Designing a nanobody against a Pseudomonas carrier domain-containing protein

The target is a carrier domain-containing protein from Pseudomonas, or possibly one domain of it: MEDKVLKLIEEAMEADEGTLSKGQSLDWDSIAVLTFMSLANERLDKNLSANRLNACKSVDDVIGLVTES

The starting nanobody is: QVQLVESGGGLVQTGDSLRLSCAASGRTDGAIFIGWFRQAPGKERELVAAILIRIGSAYYADFAKGRFTISRDNAKNMLYLRMSSLKPEDTAVYYCAAFFFDKIGPTYERMAYWGQGTQVTVSS

The site is mostly helical. Target Ile31, Leu34, Met37 and Leu39 offer hydrophobic surface, while a loop carries the acidic Glu14 and Asp16. Binder Phe33, Phe37 and Phe99 gather around target Ile31, CDR2 covers target Leu34 and Met37, and Arg110 of CDR3 reaches the acidic loop. Numbering is sequential along each chain rather than by an antibody scheme, and residues below belong to the binder unless marked as the target's.

All structures and binding outcomes here are computed predictions, untested by experiment. Each candidate is made from the best design so far, the parent sequence, and its substitutions are kept only if it ranks better.

The first candidate carries F33I, Y59H and R110G, one in each CDR, and ranks far worse. In the parent sequence, Phe33 covers target Ile31 and Leu34, Tyr59 hydrogen-bonds to target Ser30 and Asn54, and Arg110 forms a salt bridge with target Glu14. The candidate cannot be placed reliably, so its own contacts are unknown.

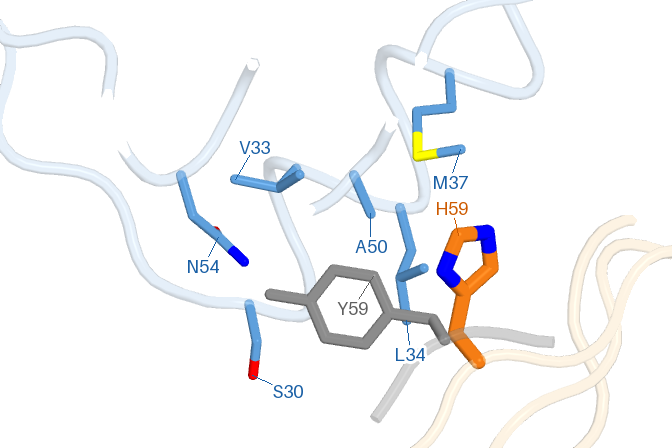
Y59H is shown near target Ser30, Leu34 and Asn54, with the old side chain gray, the new one orange and target residues blue. Each close-up shows one of several predicted models, with close polar atoms joined by dashes; the discussion ignores those that don't recur across predictions.

With Y108T and R110I in CDR3, predicted affinity decreases. Position 108 only grazes target Glu11 either way. Ile110 keeps the backbone hydrogen bond to target Glu14, but loses the salt bridge, the bond to the backbone of target Ala12 and contact with target Ile31, which probably explains the decline.

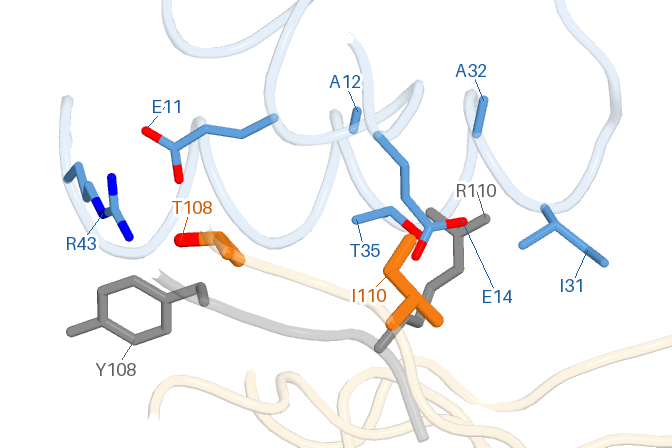
R110I and Y108T are shown with target Glu11, Ala12, Glu14 and Ile31.

Combining F33H with Y108R gives a much poorer predicted binder, with no dependable model of the complex. Histidine is more polar than phenylalanine and may suit target Ile31 and Leu34 less well, although the arginine at peripheral position 108 could contribute.

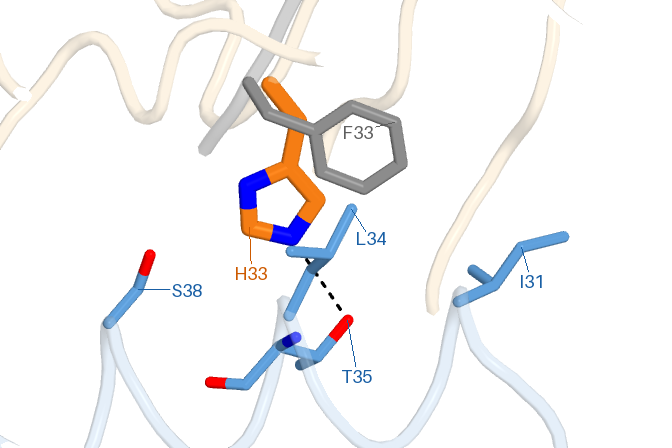
F33H is shown beside target Ile31 and Leu34.

A candidate bearing L52S, F99M and Y108D ranks far worse, and its placement is uncertain. It gives up the CDR2 leucine that meets target Leu34 and Met37 and the CDR3 ring that meets target Ile31. Loss of hydrophobic fit is a plausible cause, as is putting an acid near target Glu11.

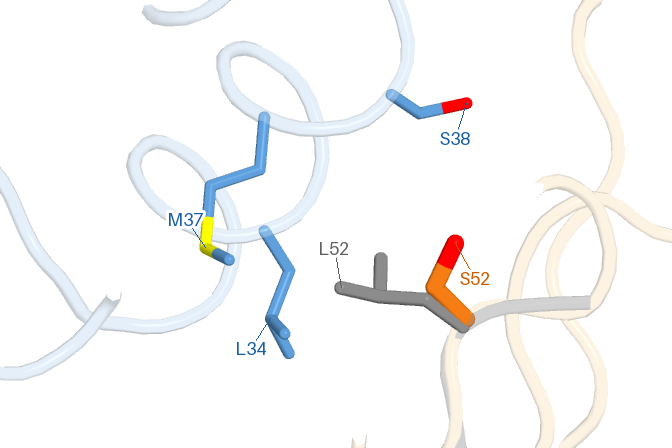
L52S is laid onto the earlier pose beside target Leu34, Met37 and Ser38.

F99Y and T107R, both in CDR3, produce a better predicted binder. Tyr99 keeps an aromatic ring against target Ile31. Whereas Thr107 has no lasting contact, the longer, positive Arg107 forms a salt bridge with target Asp16. That pairing may supply the gain, though neither substitution is tested alone. Both enter the parent sequence.

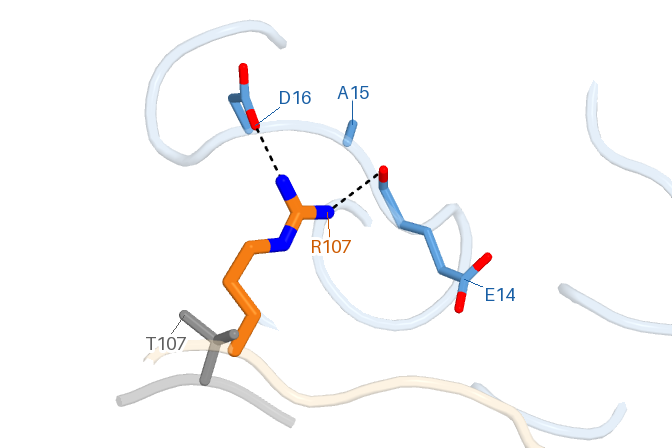
T107R is shown with target Glu14, Ala15 and Asp16.

When Y99I and R110L are introduced, predicted affinity decreases sharply. Ile99 still reaches target Ile31, but Leu110 cannot reproduce arginine's salt bridge to target Glu14 or its hydrogen bonds to target Ala12 and Thr35. In CDR2, Arg54 gains a salt bridge to target Glu42, while hydrogen bonds to target Asn41 and Ser30 disappear. A purely hydrophobic side chain seems ill suited to the acidic loop.

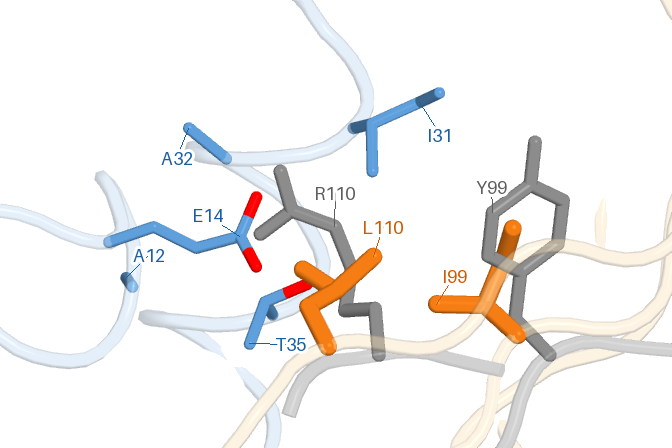
R110L and Y99I are shown with target Ala12, Glu14, Ile31 and Thr35.

The candidate with F33L, Y99S and F101S ranks far worse. The binder shifts, and positions 33 and 99 both lose target Ile31. Ser101 hydrogen-bonds to target Glu42 and Arg43, replacing phenylalanine's contacts with target Glu11, Thr35 and Leu39. The new polar bonds apparently cannot repay the loss of the aromatic rings.

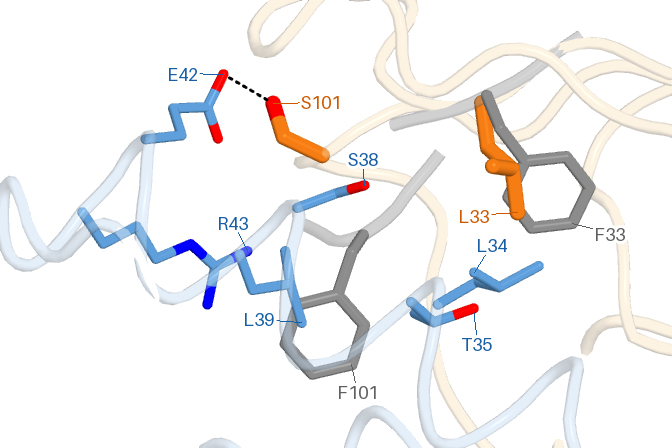
F101S and F33L are shown near target Leu34, Leu39, Glu42 and Arg43, with the old binder laid onto the new pose.

With I34M, I55T and E109R, predicted affinity increases. Position 34 in CDR1 makes no lasting contact, and Thr55 in CDR2 rests against target Asn41 as isoleucine does. Position 109 only skirts target Glu14, but reversing its charge may relieve repulsion. Elsewhere, contacts form between Leu52 and target Ser38 and between Tyr59 and target Asn54, while Ile32 leaves target Thr35. The contributions cannot be separated, and all three substitutions are carried forward.

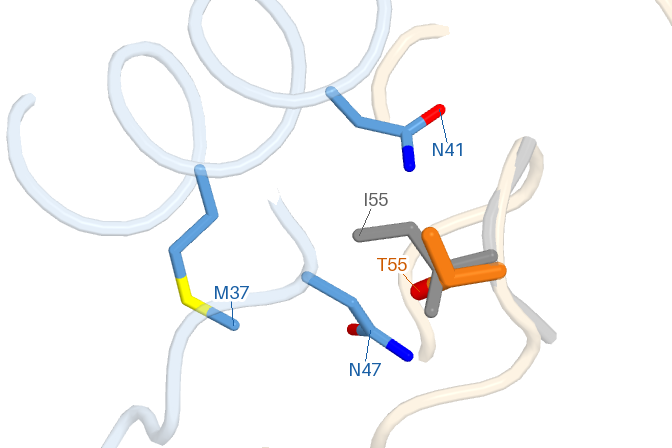
I55T is shown with target Met37, Asn41 and Asn47.

L52I, Y59E and R107K leave predicted affinity about unchanged, so the parent sequence stays. Ile52 meets the same residues as leucine. Glu59 loses target Ser30, Val33 and Asn54, but lies against target Leu34, Met37 and Ala50. Lys107 replaces a hydrogen bond to the backbone of target Ala15 with a salt bridge to target Asp16. Added contacts from Ile32 and Phe101 may help offset the losses.

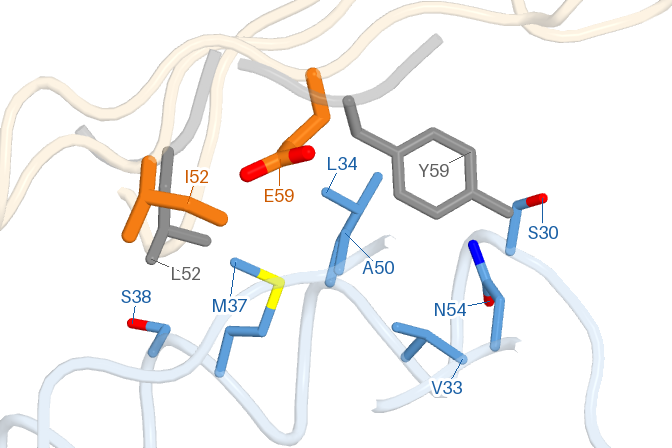
Y59E and L52I are shown with target Ser30, Leu34, Met37, Ala50 and Asn54.

Pairing Y99R with Y108F yields a much poorer predicted binder that finds no reliable orientation. Y108F merely removes a hydroxyl at the rim. The likelier cause is Y99R, which puts a charge where a ring covers the hydrophobic target Ile31.

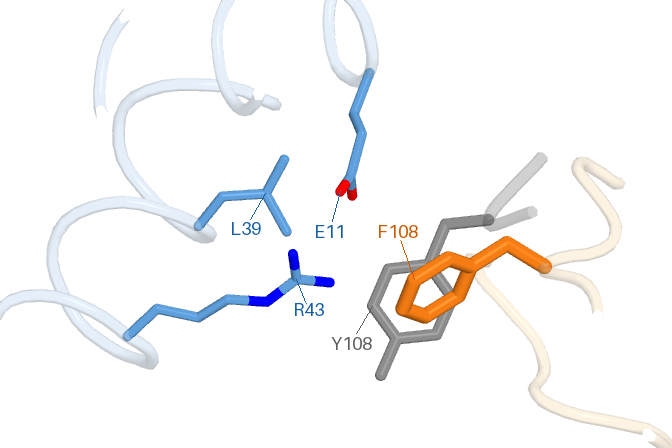
Y108F is shown near target Glu11, Leu39 and Arg43.

The candidate carrying F101A and R109V ranks worse. Alanine is too short to keep phenylalanine's contacts with target Thr35 and Leu39, and valine removes a positive charge at the edge of target Glu14. Hydrogen bonds from Arg107 to target Ala15 and from Arg110 to target Thr35 also disappear. Either substitution could be responsible.

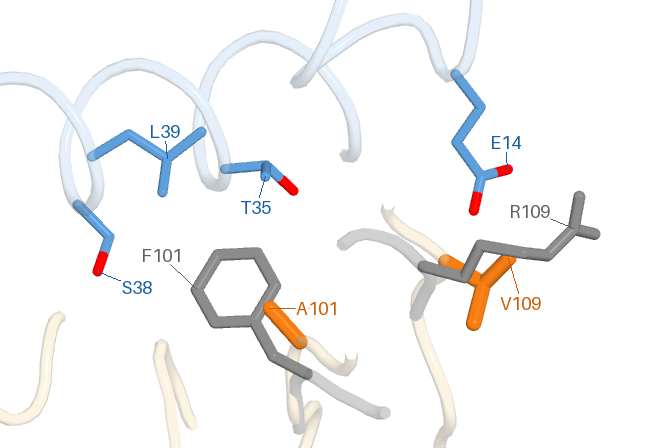
F101A and R109V are shown with target Glu14, Thr35 and Leu39.

G30S, T55I and F101L give a comparable predicted binder and are not retained. Binder position 30 stays clear of the target, and position 55 still meets target Asn41. Leu101 loses target Thr35 but, unlike alanine, holds target Leu39, while Ile32 picks up target Thr35 and Ser38. An aromatic ring therefore seems dispensable at 101.

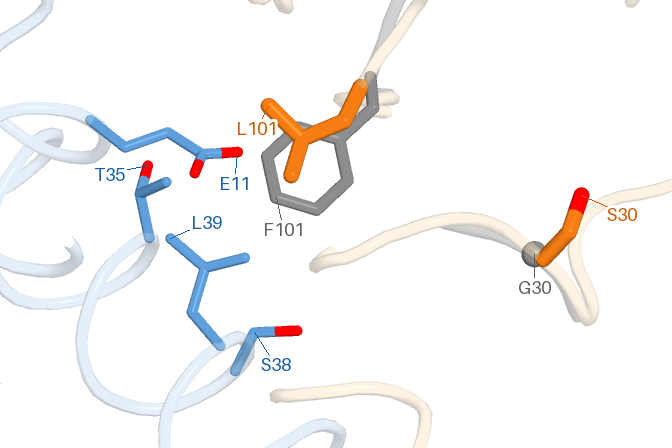
F101L and G30S are shown with target Thr35, Ser38 and Leu39.

After R54Y and S57Y in CDR2, predicted affinity decreases greatly. Arg54 hydrogen-bonds to target Asn41 and leans on target Glu42, whereas Tyr54 only brushes the asparagine. Tyr57 gains contacts that serine lacks, with target Met37 and Ala50, but Leu52 loses target Leu34 and Ser38, and Tyr59 loses its bond to target Asn54. The new contacts may come at the expense of their neighbours.

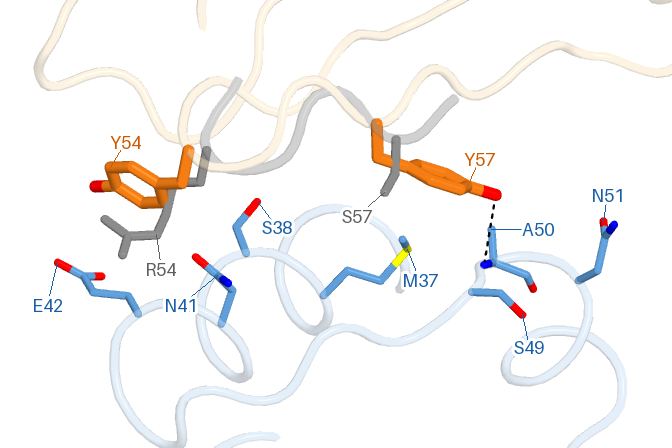
R54Y and S57Y are shown with target Met37, Asn41, Glu42 and Ala50.

A candidate combining I32V, F33L and A50P ranks far worse, and no trustworthy complex emerges. Ile32 is marginal in the parent sequence, but Phe33 and Ala50 both lie against target Leu34. Removing the ring may loosen this patch, and proline may distort the CDR2 backbone.

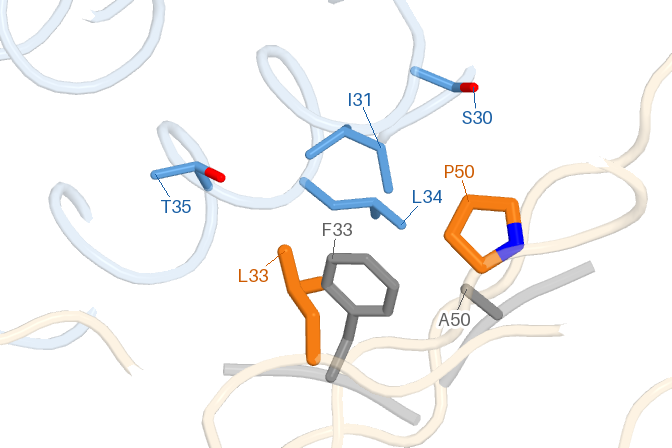
F33L and A50P are shown near target Ile31 and Leu34.

L52R, S57R and Y59V make a much poorer predicted binder, again without a reliable placement. Leu52 and Tyr59 normally cover target Leu34 and its surroundings, while Ser57 makes no lasting contact. Adding charges and shortening residue 59 probably leaves CDR2 mismatched to this largely nonpolar surface.

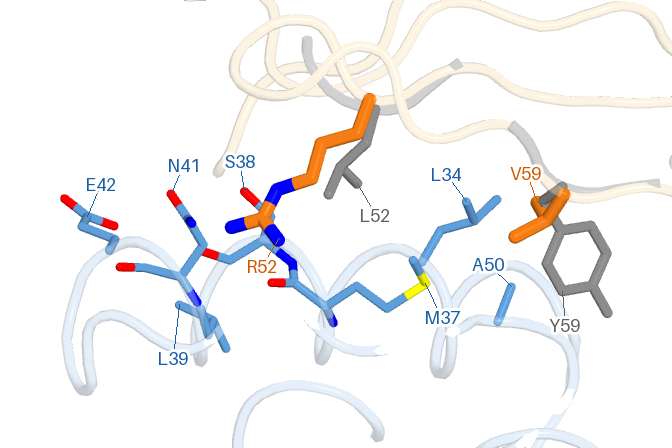
Y59V and L52R are laid onto the earlier pose near target Leu34, Met37 and Ala50.

With F101L, P106S and M111K in CDR3, the candidate ranks better and becomes the parent sequence. Leu101 again keeps target Leu39 as Ile32 takes up target Thr35 and Ser38. Arg109 settles against target Glu14, although Leu52 and Tyr59 lose some interactions. Positions 106 and 111 have no lasting contact before or after. Since F101L also occurs in a neutral candidate, they may help indirectly, through loop shape or charge, but the contacts do not settle this.

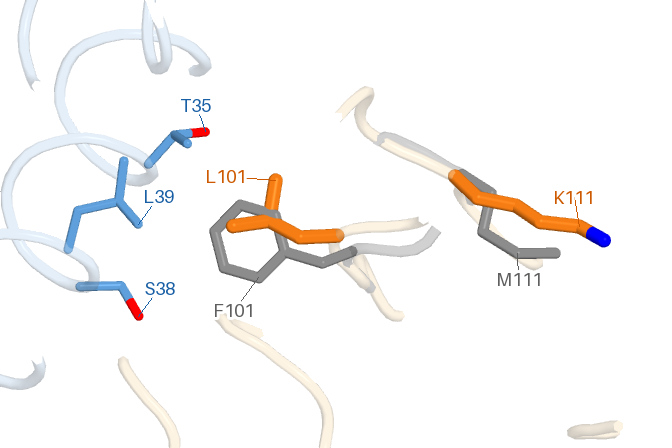
F101L and M111K are shown with target Thr35, Ser38 and Leu39.

Predicted affinity decreases with T55I and F100T. Position 55 still meets target Asn41, and neither residue at 100 engages the target, so direct contacts offer no explanation. Phe100 may support the shape of CDR3, consistent with Arg109 slipping away from target Glu14.

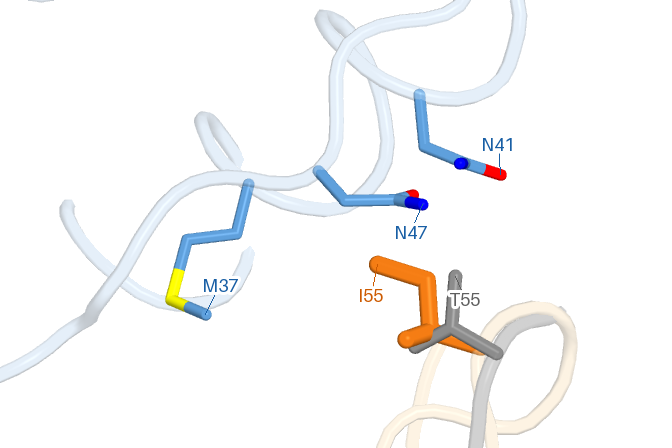
T55I is shown with target Met37, Asn41 and Asn47.

The candidate with F33W, T55L and Y59F ranks far worse. Trp33 still covers target Ile31 and Leu34, and Leu55 reaches target Asn47 as well as Asn41. Phe59 keeps the ring contacts but loses the hydrogen bond to target Ser30. These modest changes do not readily explain so large a decline, though tryptophan's bulk may strain the fit.

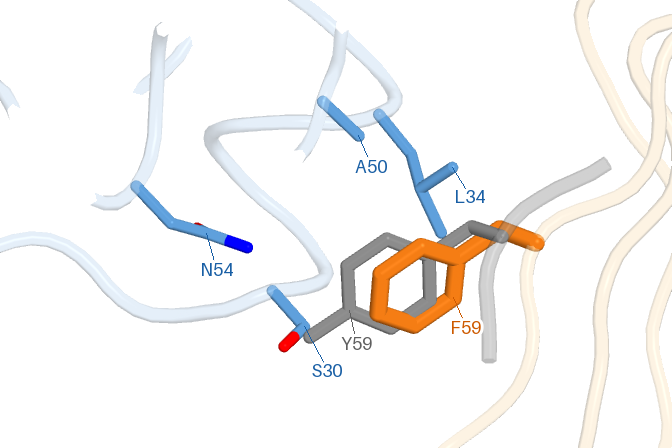
Y59F is shown with target Ser30, Leu34, Ala50 and Asn54.

L101F, Y108D and R110Y give a much poorer predicted binder. Phe101 regains target Thr35, and Tyr110 preserves arginine's hydrogen bonds but not its salt bridge to target Glu14. Asp108 brings a negative charge close to target Glu11. With so much else preserved, charge is the likeliest explanation.

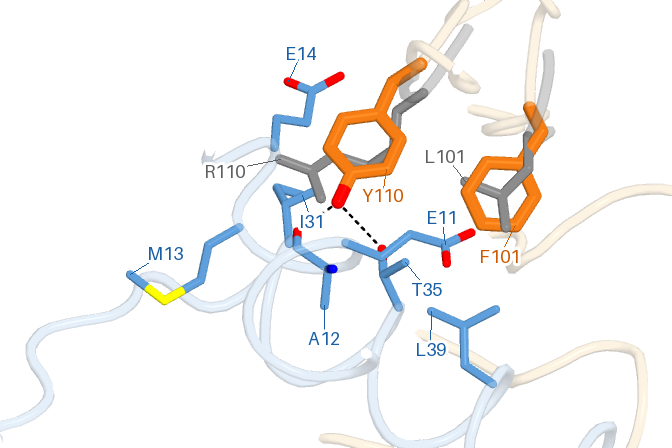
R110Y and L101F are shown with target Ala12, Glu14, Thr35 and Leu39.

The best design overall carries I34M, I55T, F99Y, F101L, P106S, T107R, E109R and M111K. It ranks far better than the start, and its interface is predicted with confidence: QVQLVESGGGLVQTGDSLRLSCAASGRTDGAIFMGWFRQAPGKERELVAAILIRTGSAYYADFAKGRFTISRDNAKNMLYLRMSSLKPEDTAVYYCAAYFLDKIGSRYRRKAYWGQGTQVTVSS

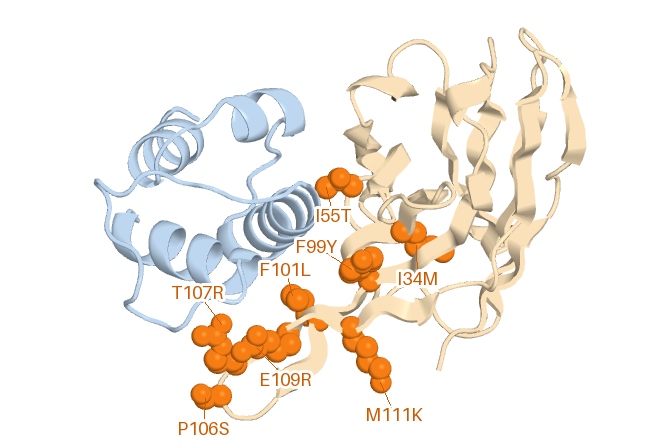
The final complex is shown with the target pale blue, the binder pale orange and side chains that differ from the start as orange spheres.

The predictions favor a hydrophobic centre on target Ile31 and Leu34, built from Phe33, Phe37, Ala50 and an aromatic residue at 99. Every candidate replacing Phe33 ranks far worse, though always with other substitutions present. Around this centre, they favor leucine or isoleucine at 52 for target Met37, and leucine or phenylalanine at 101 for target Leu39. Arg54 and Tyr59 supply hydrogen bonds to target Asn41 and Ser30, although one candidate tolerates glutamate at 59.

Facing target Glu14 and Asp16, the predictions favor positive charge: Arg110 most consistently, arginine or lysine at 107, and perhaps Arg109. They argue against neutral residues at 110, aspartate at 108, very small side chains at 101, and charged or small polar residues at 52 and 99.